Side-chain swaps in a nanobody against Burkholderia polyhydroxyalkanoic acid synthase

Our target is polyhydroxyalkanoic acid synthase from Burkholderia, or possibly one domain of it: MQMSFEYRIHTPPTADAFDAIANMLRQAHGDIDVDPRERRLGIRDAAGGWPLIDLSIEAAGFLLVTTLGPTRNARLDAIGRGLSEIRAPWRIDGA

Our starting binder is a nanobody of 120 residues: EVQLVESGGGLVQPGGSLRLSCAASGFTFSSSIMSWVRQAPGKGLEWIGRIFRSGFTWYNPSLKSLVTISRDNSKNTLYLQMNSLRAEDTATYYCATLVRVGPSLSVDYWGQGTTVTVSS

The two are predicted to dock like this:
Amino acid sequence: MQMSFEYRIHTPPTADAFDAIANMLRQAHGDIDVDPRERRLGIRDAAGGWPLIDLSIEAAGFLLVTTLGPTRNARLDAIGRGLSEIRAPWRIDGA
Amino acid sequence: EVQLVESGGGLVQPGGSLRLSCAASGFTFSSSIMSWVRQAPGKGLEWIGRIFRSGFTWYNPSLKSLVTISRDNSKNTLYLQMNSLRAEDTATYYCATLVRVGPSLSVDYWGQGTTVTVSS
Repeated sequence: MQMSFEYRIHTPPTADAFDAIANMLRQAHGDIDVDPRERRLGIRDAAGGWPLIDLSIEAAGFLLVTTLGPTRNARLDAIGRGLSEIRAPWRIDGA
Repeated sequence: EVQLVESGGGLVQPGGSLRLSCAASGFTFSSSIMSWVRQAPGKGLEWIGRIFRSGFTWYNPSLKSLVTISRDNSKNTLYLQMNSLRAEDTATYYCATLVRVGPSLSVDYWGQGTTVTVSS
């Protein structure tokens, strides 16, 4: 049984907000799969392509789905810092 | 209760095509996030792709050109179309749906799988 966590990142879903989130995730995970036009990204493990993080655009922000355990909290914290650095308003809560 | 039943597996020749189905019940299908996963004999799990409620799909890059995931909300059914099949695609194929079990917590519920054998 695989556990997943779902979060909504409430922020204007601009290209700048997406780039800020992607940059923070890249710092922790290295290469990531990015579709900047659709403002989507994915991070997969090397062995089986299993999704560690999926991020997709929604009307009021982004949906993040992750299989990470406790380290997911550090990722959410980093996302918040990235959005704060570009002065975007943000709130992250459970979906 | 959540139920997922895969079907459409069987024996297929190399180069052939196959469409797998996943019949779903016990949850709101139209708002679900669902996945296809496979396991070849003696190998670990390999994620194929995921489909979101909007219809957006995200694929394993190594399989992207060979598979298409779709959904039919009127039939509560998820599909996996596979083309140009090779012997290494021999595997048991599972569908899975995320089910919320707590605050911000979900679990993938899996079907029992359908077996695809690619052989001459």

The site consists mostly of beta strands. It takes in the target's first few residues, a stretch from about Arg40 to Ile57 with a loop in the middle, and some neighbours, including the end of the chain. Numbering runs sequentially along each chain, with no antibody scheme. Every structure and outcome here is computed, and none has been measured. Each step makes a few swaps in the best design so far, and they carry forward only if it improves.

We begin in the binder's CDR2 loop with Arg50→Ser and Trp58→Tyr, and get a poorer predicted binder than the start. The swaps remove a positive charge and shrink an aromatic ring, but neither design is placed reliably on the target, so contacts cannot explain the result.

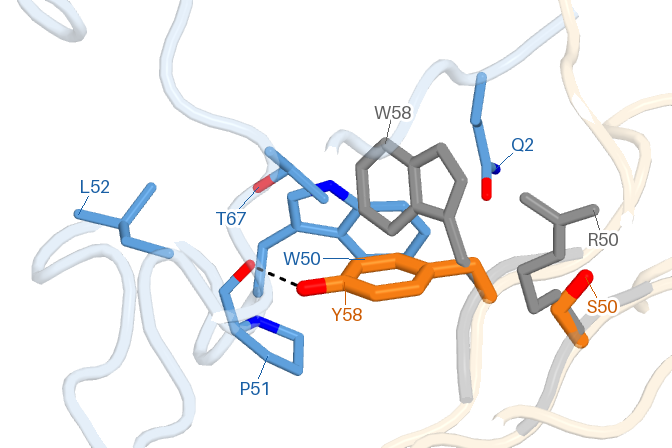
Arg50→Ser and Trp58→Tyr, with the old binder laid onto the new pose, old side chains gray, new ones orange, and target residues including Trp50 and Pro51 blue. Each close-up shows one of several predicted models, with close polar atoms joined by dashes; the description keeps to bonds found in a majority of the models.

Step two moves to the CDR3 loop with Ser106→Lys and Asp108→Tyr. This too is a poorer predicted binder. The loop becomes more positive, but its position remains uncertain, and we keep the start.

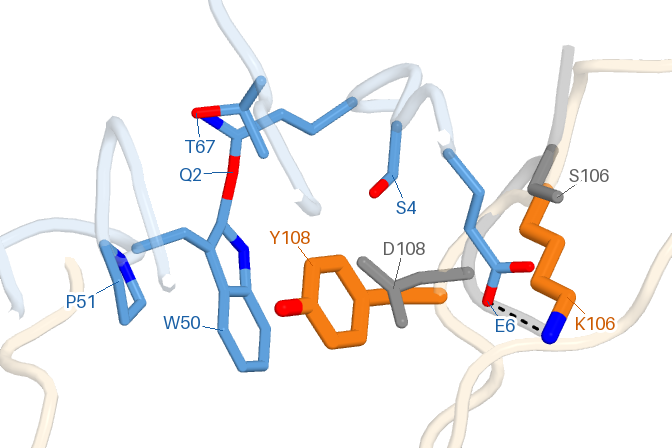
Ser106→Lys and Asp108→Tyr, with target Gln2, Ser4 and Glu6.

Next come Trp58→Glu and Val107→Ala, which make a poorer predicted binder. Both give up hydrophobic surface, though without a dependable pose we cannot say whether that surface touches the target.

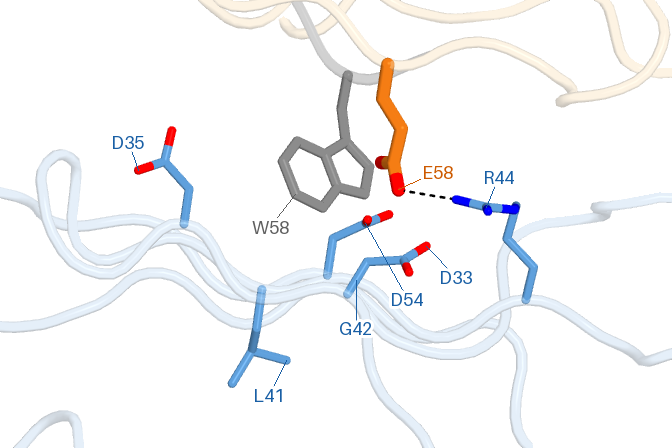
Trp58→Glu, with target Asp33, Arg44 and Asp54.

Step four combines Phe56→Asp, Trp58→Lys and Val107→Trp, and the result is a poorer predicted binder. CDR2 trades aromatic rings for charges while CDR3 gains bulk, and still no clear pose emerges.

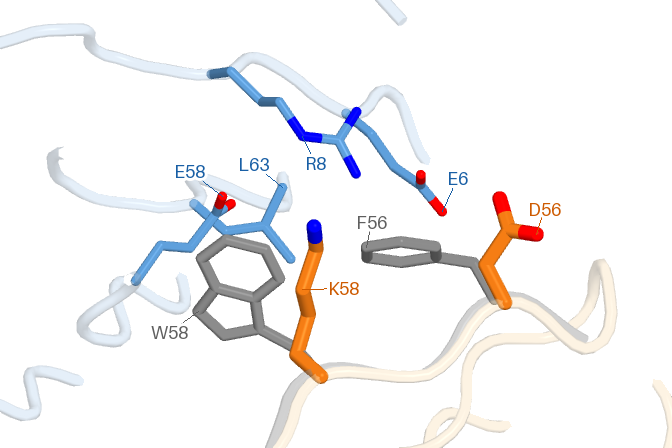
Phe56→Asp and Trp58→Lys, the old binder laid onto the new pose, with target Glu6, Arg8 and Glu58.

With Arg50→Phe, Leu105→Met and Ser106→Ile, we again have a poorer predicted binder than the start. Replacing charged and polar side chains with greasy ones does not, in this combination, settle the nanobody anywhere.

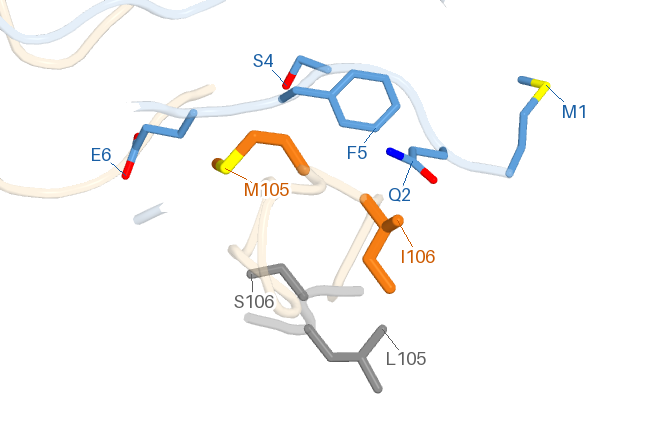
Leu105→Met and Ser106→Ile, the old binder laid onto the new pose, with target Ser4, Phe5 and Glu6.

Step six tries Leu98→Tyr, Ser106→Ile and Asp108→Asn, all in CDR3. It yields a poorer predicted binder, with no trustworthy contacts to tell us why. The start remains the best design so far.

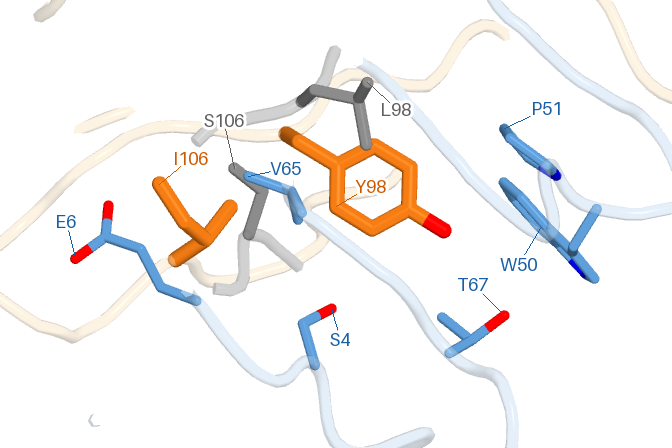
Leu98→Tyr and Ser106→Ile, the old binder laid onto the new pose, with target Ser4, Glu6 and Val65.

Back in CDR2, step seven makes Phe52→Arg and Ser54→Asn. This is a far better predicted binder, and we now have a pose we can read. The binder's Arg52 forms a salt bridge with target Asp54 and lies against target Arg40, despite their like charges. The binder's Asn54 hydrogen bonds to the backbone of target Ile57. Phenylalanine cannot pair with an acid, and asparagine reaches farther than serine, so either swap may help fix the loop in place. Both carry forward.

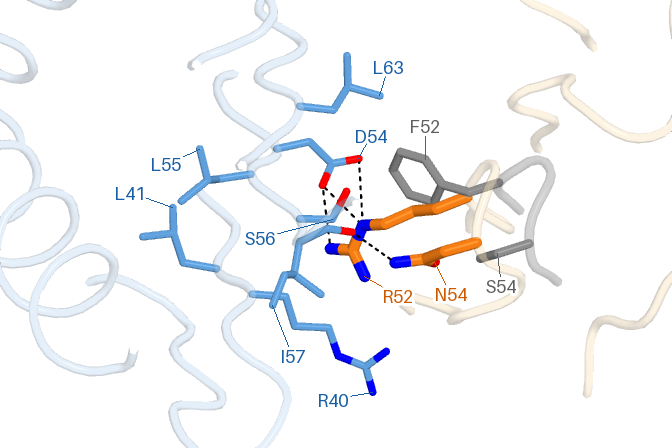
Phe52→Arg and Ser54→Asn, with target Arg40, Asp54 and Ile57.

On that design, Arg53→Gly, Leu105→Ile and Ser106→Leu give a far poorer predicted binder, and the pose becomes uncertain again. Before the swaps, Arg53 makes a salt bridge with target Glu6, though close to the positive target Arg8. Leu105 rests on target Met3 and Phe5, while Ser106 hydrogen bonds to target Glu6 and pairs its backbone with target Ser4. Glycine removes the bridge and may loosen CDR2, a plausible cause that this step does not isolate.

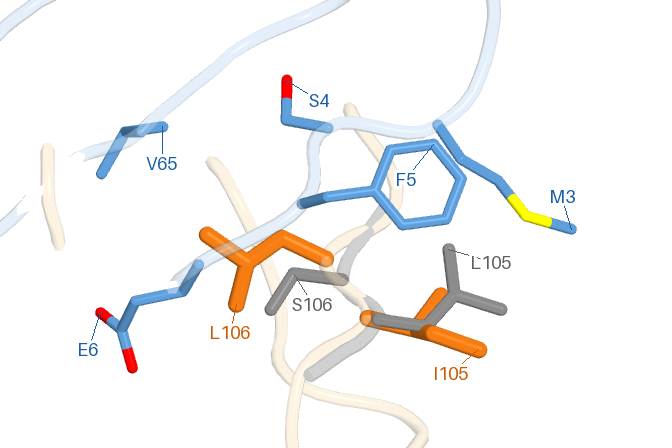
Leu105→Ile and Ser106→Leu, with target Met3, Ser4, Phe5 and Glu6.

Step nine is Arg50→Phe with Arg52→Thr, and it makes a much poorer predicted binder. In the best design so far, both arginines form salt bridges with target Asp54, and Arg50 also leans on target Pro51. Neither replacement can balance the acid's charge, which may be why the pose is lost.

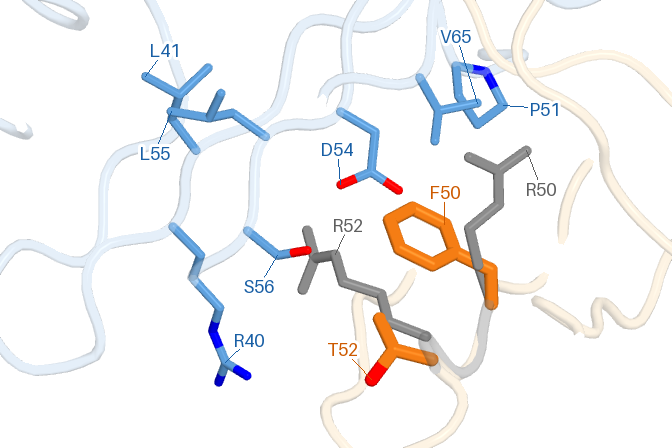
Arg50→Phe and Arg52→Thr, laid onto the earlier design's pose, with target Arg40, Pro51 and Asp54.

At the same positions, Arg50→Ser and Arg52→Lys also produce a far poorer predicted binder, with no settled placement. Lysine keeps a positive charge but lacks arginine's flat guanidinium group, and serine is probably too short to reach target Asp54 or Pro51. A lone lysine seems no substitute for the arginine pair.

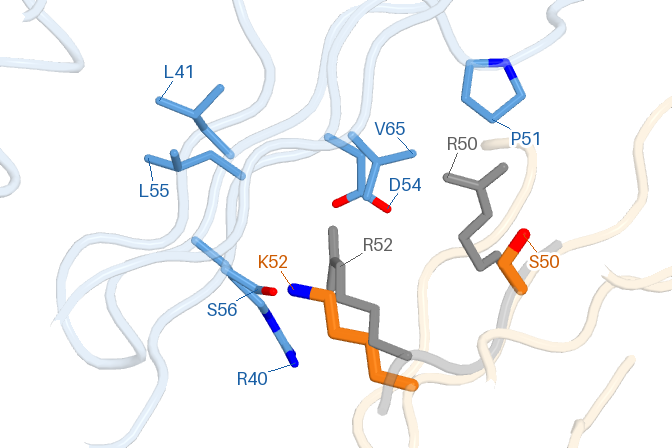
Arg50→Ser and Arg52→Lys, laid onto the earlier design's pose, with target Arg40, Pro51 and Asp54.

Step eleven pairs Phe56→Tyr in CDR2 with Ser106→Leu in CDR3, giving a better predicted binder. Where Phe56 sits against target Glu38 and Arg40, tyrosine hydrogen bonds to that glutamate, stays on the arginine and reaches target Ile57. Leu106 keeps the backbone hydrogen bond with target Ser4, and exchanges serine's bond to target Glu6 for packing across both residues. Elsewhere, the binder's Arg52 comes away from target Arg40, and its Val107 from target Met3.

The new hydroxyl or the fuller cover of the strand could account for the gain, and we keep both swaps. Leucine at 106 now looks an unlikely sole cause of the loss in step eight.

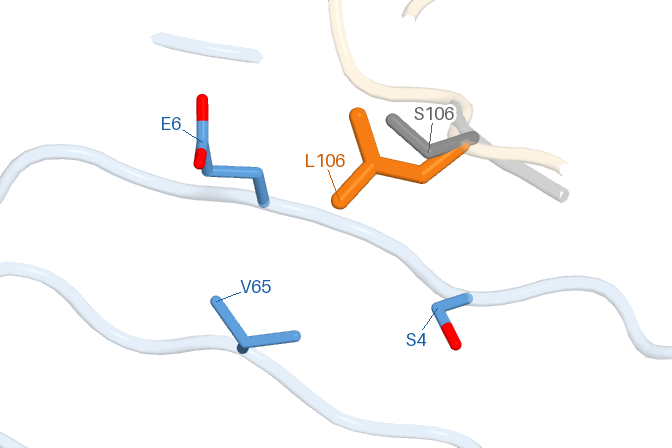
Ser106→Leu, with target Ser4, Glu6 and Val65.

Now take Arg52→Met, Leu106→Lys and Asp108→Phe. The variant is a far poorer predicted binder and cannot be placed with confidence. Methionine has much of arginine's length but no charge for target Asp54, and lysine puts a charge where leucine covers target Ser4 and Glu6. Asp108 bonds to target Gln2 through its backbone, so its side chain's role is less clear.

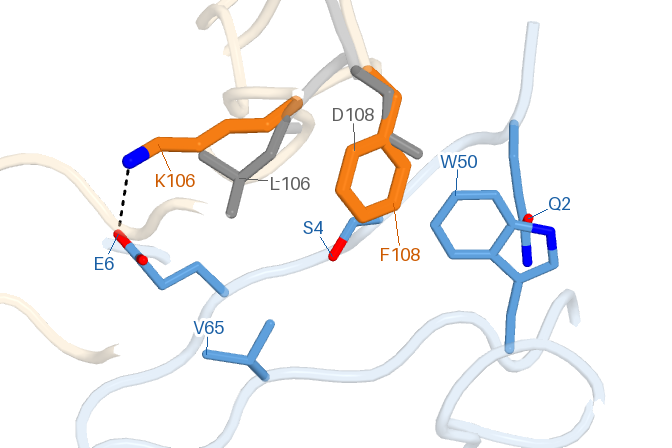
Leu106→Lys and Asp108→Phe, with target Gln2, Ser4 and Glu6.

Step thirteen brings Arg53→Lys, Ser104→Leu and Leu105→Trp, for a much poorer predicted binder with an unresolved pose. Going in, Arg53 bridges to target Glu6 and Glu58. Ser104 pairs its backbone with target Glu6 and tucks against target Tyr7 and Gly94, while Leu105 lies on target Met3 and Phe5. CDR3 thus runs alongside the target's first strand, and much larger side chains may push the backbones apart. Lysine may also fit the glutamates less well.

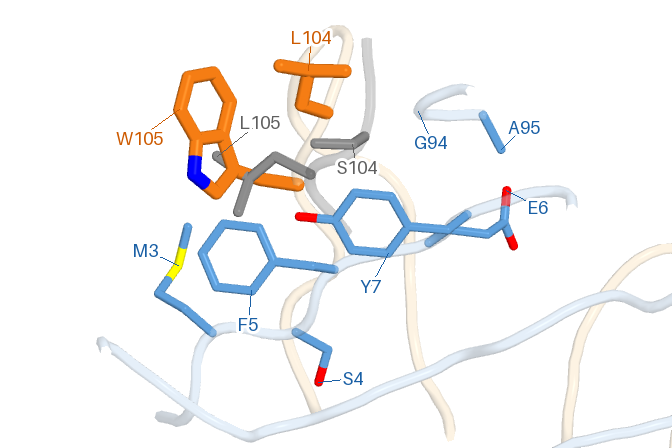
Ser104→Leu and Leu105→Trp, with target Met3, Phe5, Tyr7 and Gly94.

From Trp58→Asp, Arg100→Tyr and Asp108→Tyr we get a far poorer predicted binder, again without a reliable pose. The binder's Trp58 spreads over target Gly42, Ile43, Arg44, Pro51 and Asp54, and hydrogen bonds to target Asp33. Aspartate cannot cover that surface and would bring its charge near those acids. Tyrosine at 100 also gives up a salt bridge with target Glu6, so several losses may add together.

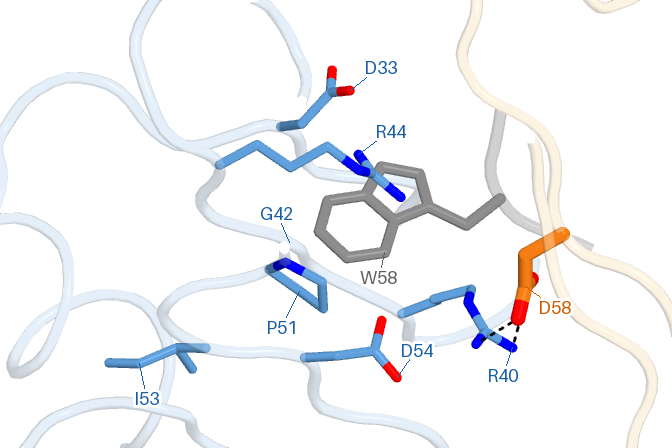
Trp58→Asp, with target Asp33, Gly42, Arg44, Pro51 and Asp54.

Step fifteen tries Ser104→Phe, Leu105→Asp and Asp108→Phe. A far poorer predicted binder results, and only the old contacts can guide us. Phenylalanine may crowd the space beside target Tyr7 and Gly94, and aspartate would face the hydrophobic target Met3 and Phe5, where burying a charge is likely to be costly.

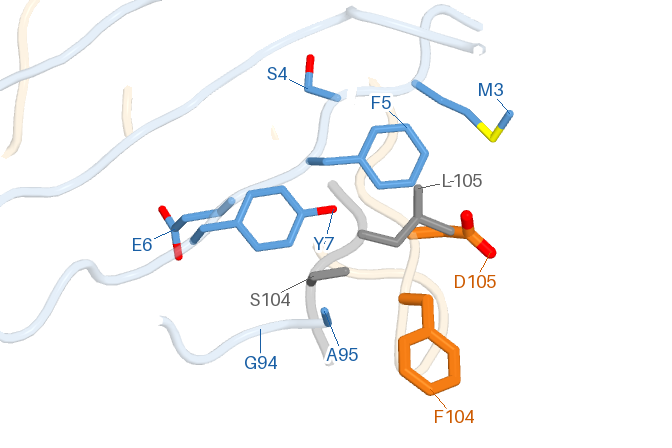
Ser104→Phe and Leu105→Asp, laid onto the earlier design's pose, with target Met3, Phe5, Tyr7 and Gly94.

Further along CDR3, Leu106→Trp and Val107→Gln make a much poorer predicted binder of uncertain placement. Tryptophan may be too large to lie over target Ser4 and Glu6 with the backbones still paired. Glutamine puts a polar group where valine touches target Met1. We stay with the design from step eleven.

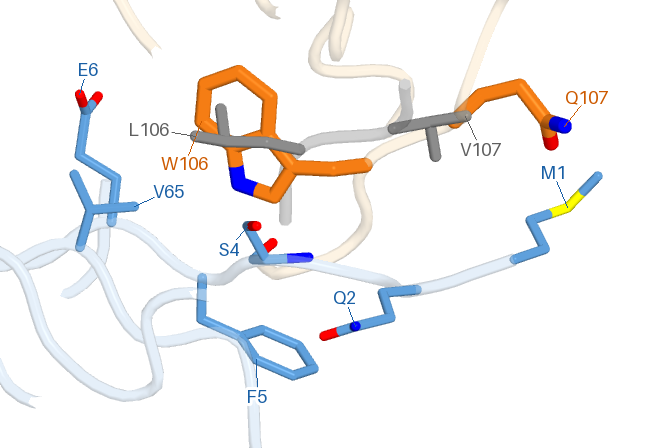
Leu106→Trp and Val107→Gln, with target Met1, Ser4 and Glu6.

Step seventeen makes Tyr56→Ser, Ser104→Asn and Leu105→Val, and this is a far better predicted binder. Of tyrosine's partners, Ser56 keeps only target Arg40. Asn104 retains the backbone bond with target Glu6 and the contact with target Gly94, but leaves target Tyr7. Val105 stays on target Phe5 and lets go of target Met3. Meanwhile, the binder's Arg52 shifts from target Ser56 back to target Arg40, and its Arg53 settles against target Leu63 while losing the bridge to target Glu58.

The swapped residues touch less than before, so contacts alone do not explain the gain. Valine favors strand conformations and might steady the backbone pairing, although the similarly branched isoleucine did not rescue step eight. No single swap can take the credit, and all three carry forward.

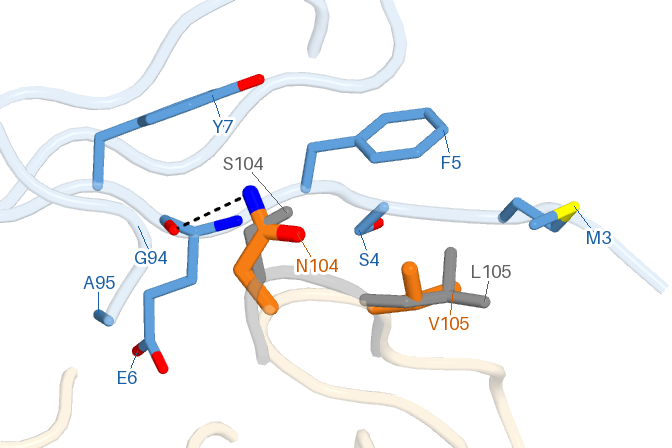
Ser104→Asn and Leu105→Val, with target Phe5, Glu6 and Gly94.

In step eighteen, Arg53→Tyr and Ser56→Ile give a far poorer predicted binder. Tyr53 only grazes target Glu58, and arginine's bridge to target Glu6 and contact with target Leu63 are gone. Ile56 touches target Arg40, as serine does. The binder's Arg52 trades its packing against target Arg40 and Asp54 for contact and a hydrogen bond with target Ser56, and its Asn54 loses the bond to target Ile57. Framework Trp47 gains contact with target Gly49, apparently too little to compensate. Losing Arg53 may unseat CDR2, though isoleucine could contribute, and neither swap is kept.

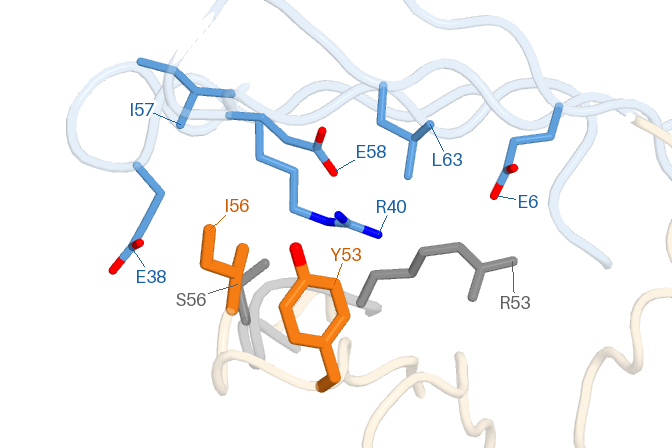
Arg53→Tyr and Ser56→Ile, with target Glu6, Arg40, Glu58 and Leu63.

The best design overall is the one from step seventeen, a far better predicted binder than the start, with a confidently modelled interface. Relative to the start, it carries Phe52→Arg, Ser54→Asn, Phe56→Ser, Ser104→Asn, Leu105→Val and Ser106→Leu.

Here is its sequence: EVQLVESGGGLVQPGGSLRLSCAASGFTFSSSIMSWVRQAPGKGLEWIGRIRRNGSTWYNPSLKSLVTISRDNSKNTLYLQMNSLRAEDTATYYCATLVRVGPNVLVDYWGQGTTVTVSS

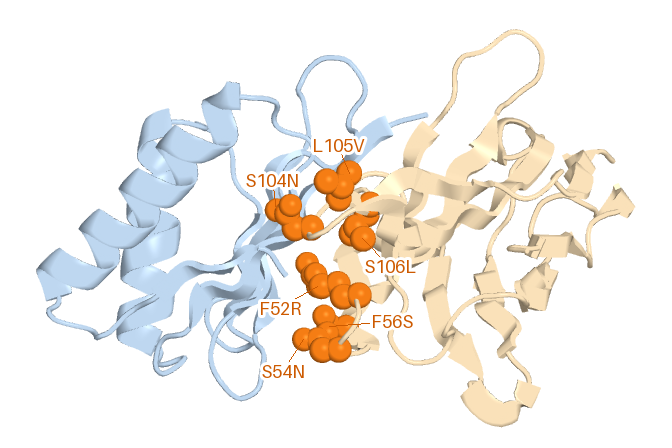
The whole final complex, with the target pale blue, the binder pale orange and the side chains that differ from the start as orange spheres.

So what does this target want from a binder? The predictions favor arginines facing its acids: binder positions 50 and 52 at target Asp54, and 53 and 100 at target Glu6. They favor a hydrogen-bonding side chain at 54 that reaches the backbone of target Ile57, and a broad tryptophan at 58 over target Gly42 to Arg44. A small serine suffices at 56. The framework's Val37, Leu45, Trp47 and Trp110, never varied here, gather around target Trp50.

In CDR3, the predictions favor backbone pairing with the target's first strand through binder positions 104 and 106, with a modest polar residue at 104 and aliphatic ones at 105, 106 and 107. They disfavor removing the arginines, putting a charge at 58, 105 or 106, and crowding 104 to 106 with large rings. Because the swaps always come in groups, each preference is an inference from the pattern, and whether any of these designs really binds remains unknown.